The target was the TRAM domain of the ribosomal protein uS12 methylthiotransferase RimO from Thermus thermophilus.

Target sequence: QRFVGKTLEVLVDELPEPGLAVGRTYRDSPGIDGVVYVETDGTVRVGERIPVRILRADTYDLHGVQA

Starting antibody Fv, numbered sequentially along each chain: VH: QVQLVQSGAEVKKPGSSVKVSCKASGGTSRRYGIGWVRQAPGQGLEWVGSVDMTSGTANYARKFQGRVTITADKSSNIAYMELTSLRFEDTAVYYCARFYLPDDDDDEDTPLGAFDVWGQGTTVTVSS VL: QSALTQPPSASGSPGQSVTISCTGTYNYVGGLFFASWYQQHAGKVPKLMIFEVNKRPSGVPDRFSGSKSGNTASLTVSGLQAEDEADYYCSSYRFLKKKFVFGGGTKLTVL

Computed backbone of the complex, before any changes:
């Protein structure tokens, strides 16, 4: 919840569906235990770092949209 | 208290156009949009399109692309939906509904991706 | 784009629990985080019951709850009452494309 409204850099780990990425924040971002689910424009590749606007947080994970 | 008030019922002939208004009252400082959702008799809810009330940018369901225009008058908080080349199957109740857009001041209590306030509906009847 | 599939009907007796499903075309857990549910009584305007999978607006009783698993969102109505008889619609929103989609609706009958 402390990340809601912020833009974080997310390293893309996988692309399970068109327009959806799963990744993690940069290593030195404290307090994030899970993954970041990201709605993307469909051009993103695994291993890419992308800016993600965080919309919501649940218990372990963040949900955002490619900024 | 937020309210969406729509213009009155319309009876139209095939091939004509209809323009429905939706006035939002009871202000908010948060960025919001107005969506248009229709329901033909005995049928489900169908999203027609939406407009961002700040930017005026509209988005439409593919089915209506080319026949619908949705506009915003930010100064009066009125959204309009105009549907052209009317067909008998366009007979429906047309609802407007508000949804919040992501904003720099958003917190997780702001409902996103949902229509939280609905207008009373405008019946459009297409008959010869 | 994605169709949301709901059963056309559901039923239960007073006091029971009923669950209505809403299945999208994407098979990943994060795909329906922004699902919402609407109740519509015959002849009335729709009312938001659940947003963001499991959150209730003020004034919605806590016997209405939401959840998701995989690419299926669910609305559960516990302690079923006669006034819960209505049509129920799920919806989702795509933030980049700025598009909504609705499920086909489920008619809930209280027996």
């Amino acid at each position: 919840q402390r990340f809601v409204g912020k833009t974080l850099e997310v390293l893309v780990d996988e692309l399970p569906e068109p327009g959806l990425a799963v990744g993690r924040t940069y290593r030195d971002s404290p307090g994030i235990d899970g993954v970041v689910y990201v709605e993307t424009d469909g051009t993103v590749r695994v291993g890419e770092r992308i800016p993600v606007r965080i919309l919501r947080a649940d218990t372990y994970d963040l949900h955002g949209v490619q900024a | 208290q937020v309210q969406l008030v729509q213009s009155g019922a319309e009876v139209k002939k095939p091939g004509s156009s209809v323009k429905v208004s939706c006035k939002a009252s009871g202000g908010t400082s948060r960025r919001y949009g107005i969506g248009w959702v229709r329901q033909a008799p005995g049928q489900g809810l169908e999203w027609v399109g939406s407009v961002d009330m700040t930017s005026g940018t509209a988005n439409y369901a593919r089915k209506f692309q080319g026949r619908v225009t949705i506009t915003a008058d930010k100064s009066s908080n009125i959204a309009y939906m105009e549907l052209t080349s009317l067909r008998f199957e366009d007979t429906a109740v047309y609802y407007c509904a508000r949804f919040y857009l992501p904003d720099d001041d958003d917190d997780e209590d702001t409902p996103l991706g949902a229509f939280d306030v609905w207008g009373q509906g405008t019946t459009v009847t297409v008959s010869s | 784009q994605s169709a949301l599939t709901q059963p056309p009907s559901a039923s239960g007796s007073p006091g029971q629990s009923v669950t209505i499903s809403c299945t999208g075309t994407y098979n990943y857990v994060g795909g329906l985080f922004f699902a919402s549910w609407y109740q519509q009584h015959a002849g009335k305007v729709p009312k938001l019951m659940i947003f963001e999978v499991n959150k209730r607006p003020s004034g919605v009783p806590d016997r209405f709850s939401g959840s998701k698993s995989g690419n299926t969102a669910s609305l559960t109505v516990s302690g079923l009452q006669a006034e819960d008889e209505a049509d129920y619609y799920c919806s989702s929103y795509r933030f980049l494309k700025k598009k909504f989609v609705f499920g086909g609706g489920t008619k809930l009958t209280v027996l």

All structures and binding outcomes here were predicted computationally, not measured.

## Variant 1

The light chain received alanine in place of Tyr26, serine in place of Tyr28 and histidine in place of Phe95. Tyr26 had rested against target Glu17 and Pro18. Tyr28 had touched target Leu20 and Tyr37, with a backbone hydrogen bond to Glu17, while Phe95 had touched target Leu55 and Val65, with a backbone bond to Glu39.

The modelled interaction got stronger, and this became the baseline. Ala26 and Ser28 only grazed the target, while His95 kept the backbone bond and lay against target Glu39 and Leu55. Target Glu17 gained a backbone bond from light-chain Gly30 and a salt bridge from light-chain Arg94, and light-chain Phe33 reached target Tyr37. Removing the bulky tyrosines may have let CDR-L1 settle differently.

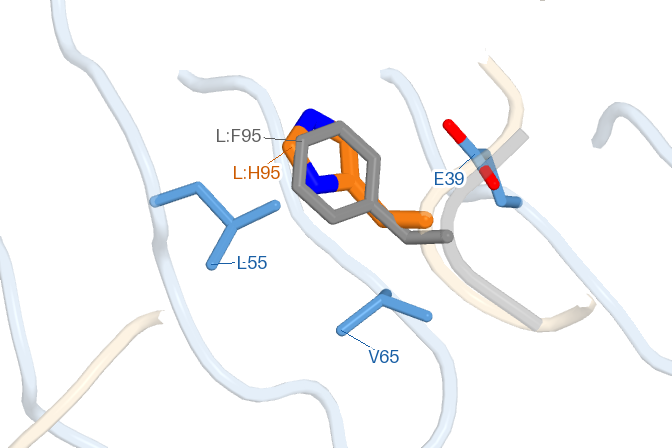
Histidine (orange) in place of light-chain Phe95 (gray), with target Glu39, Leu55 and Val65 (blue). In every panel, a dashed line is a polar contact in that particular model; the text counts only contacts that most of the models share.

## Variant 2

The light chain took leucine in place of Val29 and lysine in place of Arg94. Val29 had touched target Leu20 and made a backbone bond to Glu17; Arg94 had paired with target Glu17 and touched Glu39.

The result was a stronger modelled interaction, and both replacements joined the baseline. Leu29 kept the bond and leaned on target Glu17, which gained a backbone bond from light-chain Ser28. A closer backbone fit perhaps outweighed the lost salt bridge.

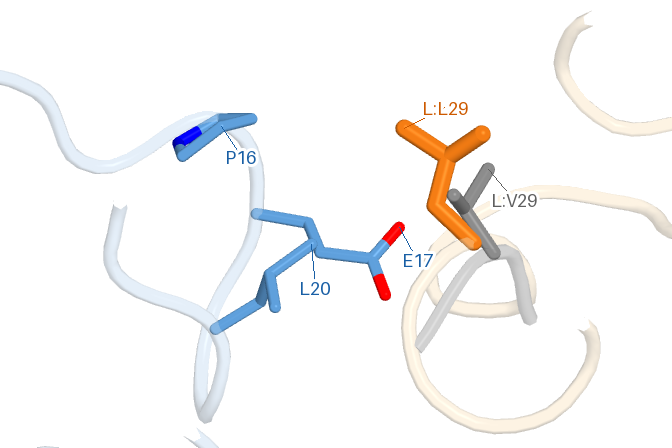
Leucine in place of light-chain Val29, with target Pro16, Glu17 and Leu20.

## Variant 3

The light-chain replacements were aspartate in place of Asn27, asparagine in place of Leu29 and asparagine in place of Lys55. The old residues had sat by target Pro18, Glu17 and Arg56, respectively.

The modelled interaction got much weaker. Asp27 and Asn55 made no lasting contact, and light-chain positions 28 and 29 lost their bonds to target Glu17. That acid may have repelled the new aspartate.

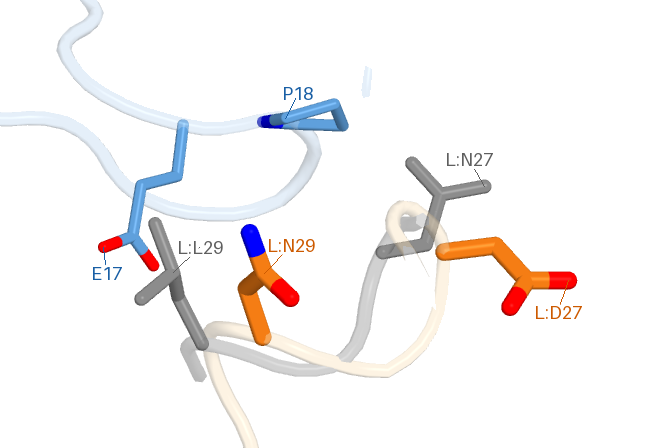
Asparagine in place of light-chain Leu29 and aspartate in place of Asn27, with target Glu17 and Pro18 and the old binder overlaid on the new pose.

## Variant 4

Glutamate went in place of both heavy-chain Pro111 and Leu112, and arginine in place of light-chain Gly30. Pro111 had grazed target Arg56, Leu112 had pressed against it, and Gly30 had made a backbone bond to target Glu17.

This greatly weakened the modelled interaction. No reliable pose emerged, so contacts could not explain why.

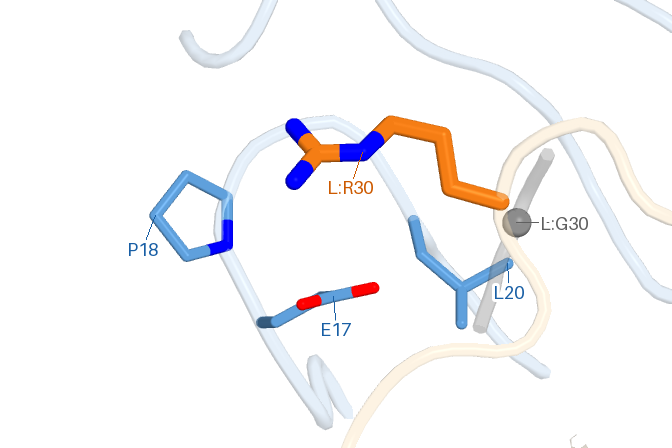
Arginine in place of light-chain Gly30, with target Glu17, Pro18 and Leu20.

## Variant 5

The light chain carried lysine in place of Ser28, a backbone partner of target Glu17, and glutamine in place of Lys55, which had been near the similarly charged target Arg56.

The modelled interaction came out far weaker. Neither new residue held a contact, and light-chain Leu29 and Gly30 also lost their bonds to target Glu17. A new salt bridge from heavy-chain Asp106 to target Arg56 apparently could not compensate.

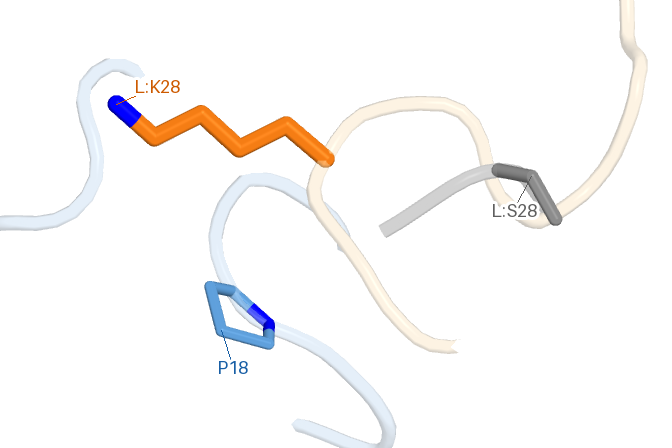
Lysine in place of light-chain Ser28, with target Pro18 and the old binder overlaid on the new pose.

## Variant 6

Asparagine went in place of heavy-chain Asp103, and phenylalanine in place of both light-chain Asn27 and Leu29. These had contacted target Arg53, Pro18 and Glu17, respectively.

Relative to the baseline, the modelled interaction got weaker. Each position kept its partner, and Phe29 reached target Leu20, but light-chain Phe33 lost Leu20 and light-chain Ser28 lost its bond to target Glu17. The added rings may have crowded the loop.

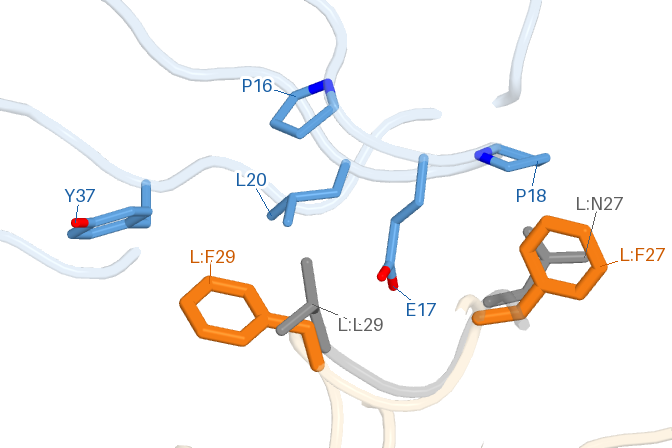
Phenylalanine in place of light-chain Leu29 and Asn27, with target Pro16, Glu17, Pro18, Leu20 and Tyr37.

## Variant 7

Asparagine in place of heavy-chain Asp103 accompanied isoleucine in place of light-chain Leu29 and aspartate in place of light-chain Gly30. Asp103 had made a backbone bond to target Arg53, the others to target Glu17.

A much weaker modelled interaction followed. Asn103 kept its bond and Asp30 touched target Leu20, but CDR-L1 lost its bonds to Glu17. Beta-branching, added negative charge or the loss of glycine's flexibility could each have distorted the loop.

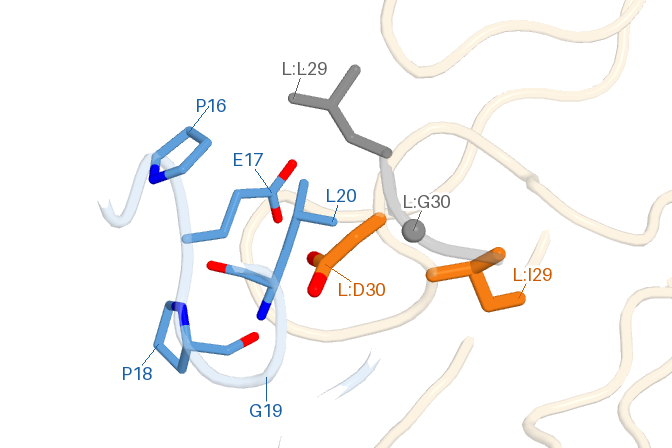
Aspartate in place of light-chain Gly30 and isoleucine in place of Leu29, with target Pro16 through Leu20.

## Variant 8

This variant had leucine in place of heavy-chain Glu108 and asparagine in place of light-chain Lys94. Glu108 had touched target Gln1 and Val4, hydrogen-bonding to the Gln1 backbone; Lys94 had brushed target Glu17 and Glu39.

The modelled interaction weakened sharply. Leu108 kept the packing, but its side chain could not hydrogen-bond. CDR-L1 also lost its bonds to target Glu17, so the lysine's charge may have helped near that acid.

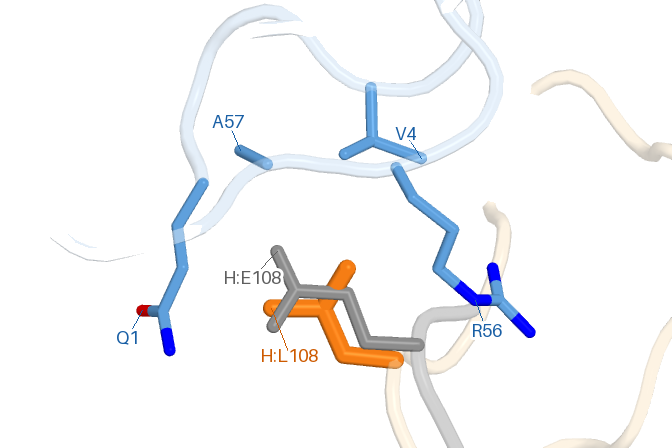
Leucine in place of heavy-chain Glu108, with target Gln1, Val4, Arg56 and Ala57.

## Variant 9

Tyrosine went in place of heavy-chain Thr110, a backbone partner of target Arg56, and isoleucine in place of both light-chain Phe33 and Leu96. Phe33 had touched target Leu20, Tyr37 and His63; Leu96 had lain along target Glu39 through Asp41.

The modelled interaction became weaker. Tyr110 and Ile96 preserved the old contacts, but Ile33 touched only target Arg56 and His63, and light-chain Leu29 lost its bond to target Glu17. The aromatic ring had probably spanned this surface better.

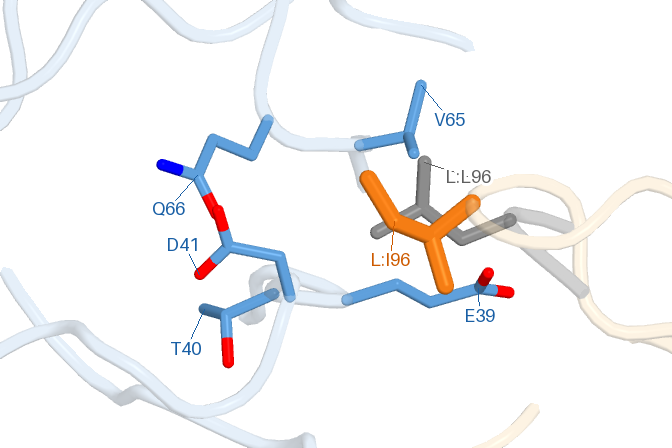
Isoleucine in place of light-chain Leu96, with target Glu39, Thr40, Asp41, Val65 and Gln66.

## Variant 10

Valine in place of heavy-chain Thr110 came with serine in place of light-chain Leu29 and arginine in place of light-chain Glu52. Leu29 had held target Glu17, while Thr110 had hydrogen-bonded to target Arg56 and Glu52 had formed a salt bridge with it.

Together they made the modelled interaction far weaker. The pose was uncertain, though an arginine facing target Arg56 plausibly turned attraction into repulsion.

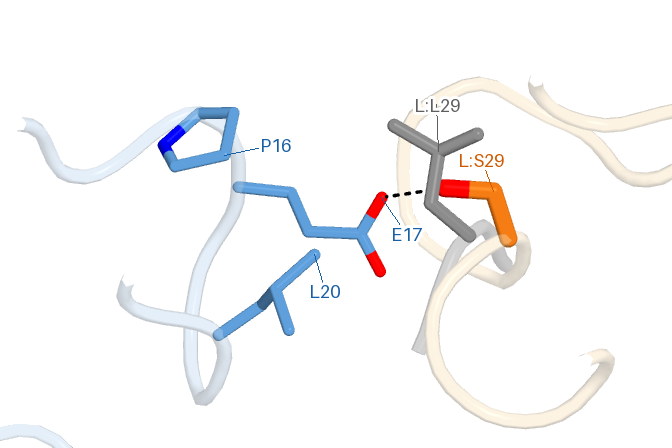
Serine in place of light-chain Leu29, with target Pro16, Glu17 and Leu20.

## Variant 11

The heavy chain took glycine in place of Pro102 and isoleucine in place of Asp103, which had contacted target Leu55 and Arg53, respectively. Methionine went in place of light-chain Leu96, a neighbour of target Glu39 through Asp41.

The modelled interaction got markedly weaker. Met96 kept those neighbours, but both heavy-chain positions disengaged and light-chain Ser28 lost its bond to target Glu17. Trading rigid proline for glycine may have loosened CDR-H3.

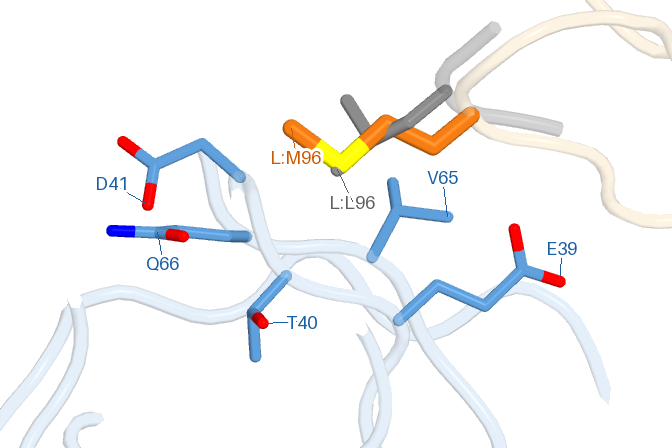
Methionine in place of light-chain Leu96, with target Glu39, Thr40, Asp41, Val65 and Gln66.

## Variant 12

The light chain had isoleucine in place of Asn27, which had touched target Pro18, and threonine in place of Glu52, the salt-bridge partner of target Arg56.

Here the modelled interaction was much weaker. The binder could not be placed reliably, leaving the missing negative charge only a suspected cause.

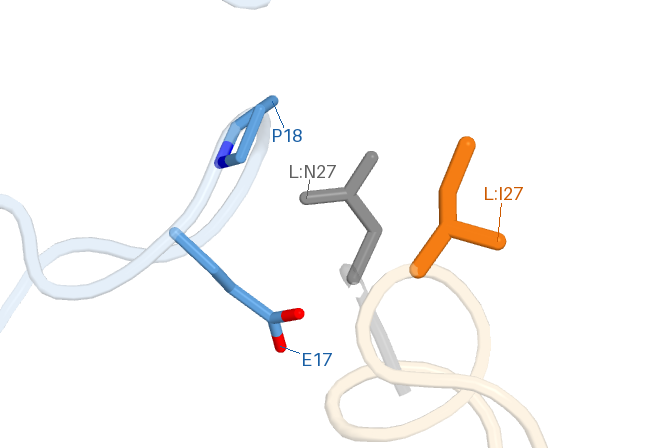
Isoleucine in place of light-chain Asn27, with target Glu17 and Pro18.

## Variant 13

The light chain received leucine in place of Phe33 and lysine in place of His95. Phe33 had covered target Leu20, Tyr37 and His63, and His95 had met target Glu39, Leu55 and Val65.

The modelled interaction weakened greatly. There was no dependable pose to interpret, but flat rings may suit these strand surfaces better than flexible side chains.

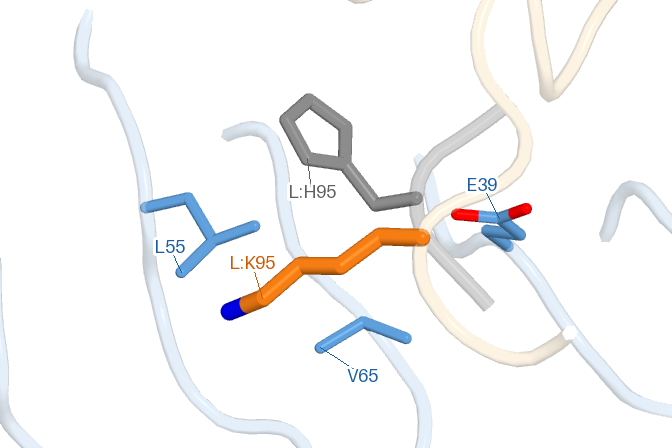
Lysine in place of light-chain His95, with target Glu39, Leu55 and Val65.

## Variant 14

Valine went in place of heavy-chain Glu108, which had engaged target Gln1 and Val4, and tyrosine in place of light-chain Lys55, near target Arg56.

The pair left the modelled interaction far weaker. Val108 retained only target Val4, and light-chain Ser28 lost its bond to target Glu17. As in variant 8, losing glutamate's hydrogen bond may have contributed.

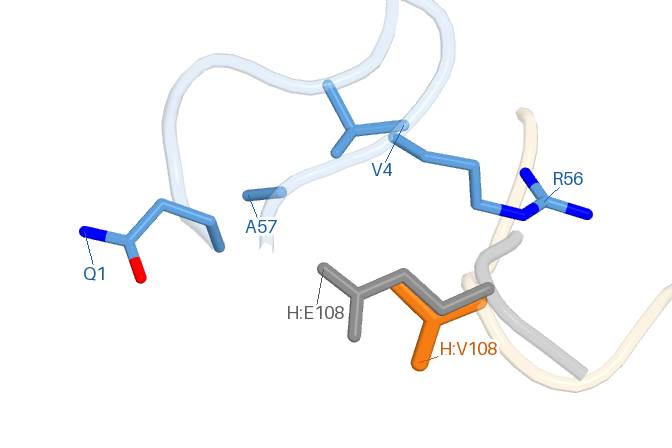
Valine in place of heavy-chain Glu108, with target Gln1, Val4, Arg56 and Ala57.

## Variant 15

The light chain carried leucine in place of Phe33 and proline in place of Leu96. Phe33 had touched target Leu20, Tyr37 and His63; Leu96 had lain along target Glu39 through Asp41, with a backbone bond to Glu39.

The modelled interaction got much weaker, and no trustworthy pose resulted. Proline lacks a backbone amide hydrogen and may have broken the bond that isoleucine and methionine had preserved, though losing the Phe33 ring could also explain it.

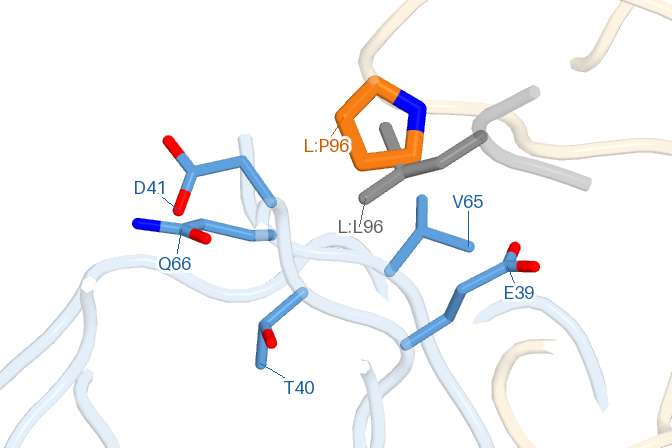
Proline in place of light-chain Leu96, with target Glu39, Thr40, Asp41, Val65 and Gln66.

## The resulting design

Variant 2 was best overall, with a confidently predicted interface and a far stronger modelled interaction than the start. It carried forward light-chain Ala26, Ser28, Leu29, Lys94 and His95.

Final sequence: VH: QVQLVQSGAEVKKPGSSVKVSCKASGGTSRRYGIGWVRQAPGQGLEWVGSVDMTSGTANYARKFQGRVTITADKSSNIAYMELTSLRFEDTAVYYCARFYLPDDDDDEDTPLGAFDVWGQGTTVTVSS VL: QSALTQPPSASGSPGQSVTISCTGTANSLGGLFFASWYQQHAGKVPKLMIFEVNKRPSGVPDRFSGSKSGNTASLTVSGLQAEDEADYYCSSYKHLKKKFVFGGGTKLTVL

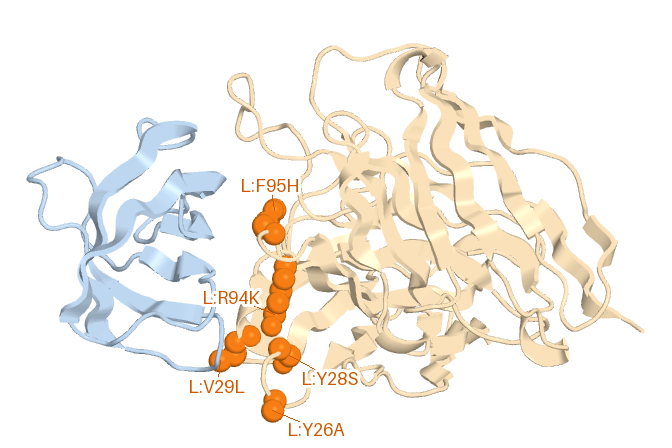
The final complex, with the target pale blue, the binder pale orange and side chains changed from the start as orange spheres.

## What the predictions favored

Replacements always came in groups, so preferences at single positions were inferred. The clearest was for backbone hydrogen bonding between light-chain positions 28 to 30 and target Glu17, which eroded in every weaker variant with an interpretable pose. The predictions favored small residues at light-chain 26 and 28, leucine at 29 and glycine at 30.

Elsewhere in the light chain, they favored an aromatic ring at 33 against target Leu20, Tyr37 and His63, and an acid at 52 facing target Arg56. Histidine at 95 and an aliphatic residue such as leucine at 96 suited the surface around target Glu39. In the heavy chain, they favored Pro102 on target Leu55, a hydrogen-bonding Glu108 at target Gln1 and Leu112 against target Arg56, with CDR-H3 backbone bonds to target Arg53 and Arg56.

The predictions argued against new charges or bulky rings at light-chain 27 to 30, proline at light-chain 96 and hydrophobic residues at heavy-chain 108. They also gave no support for removing light-chain Lys55 merely because it sat near the positive charge of target Arg56.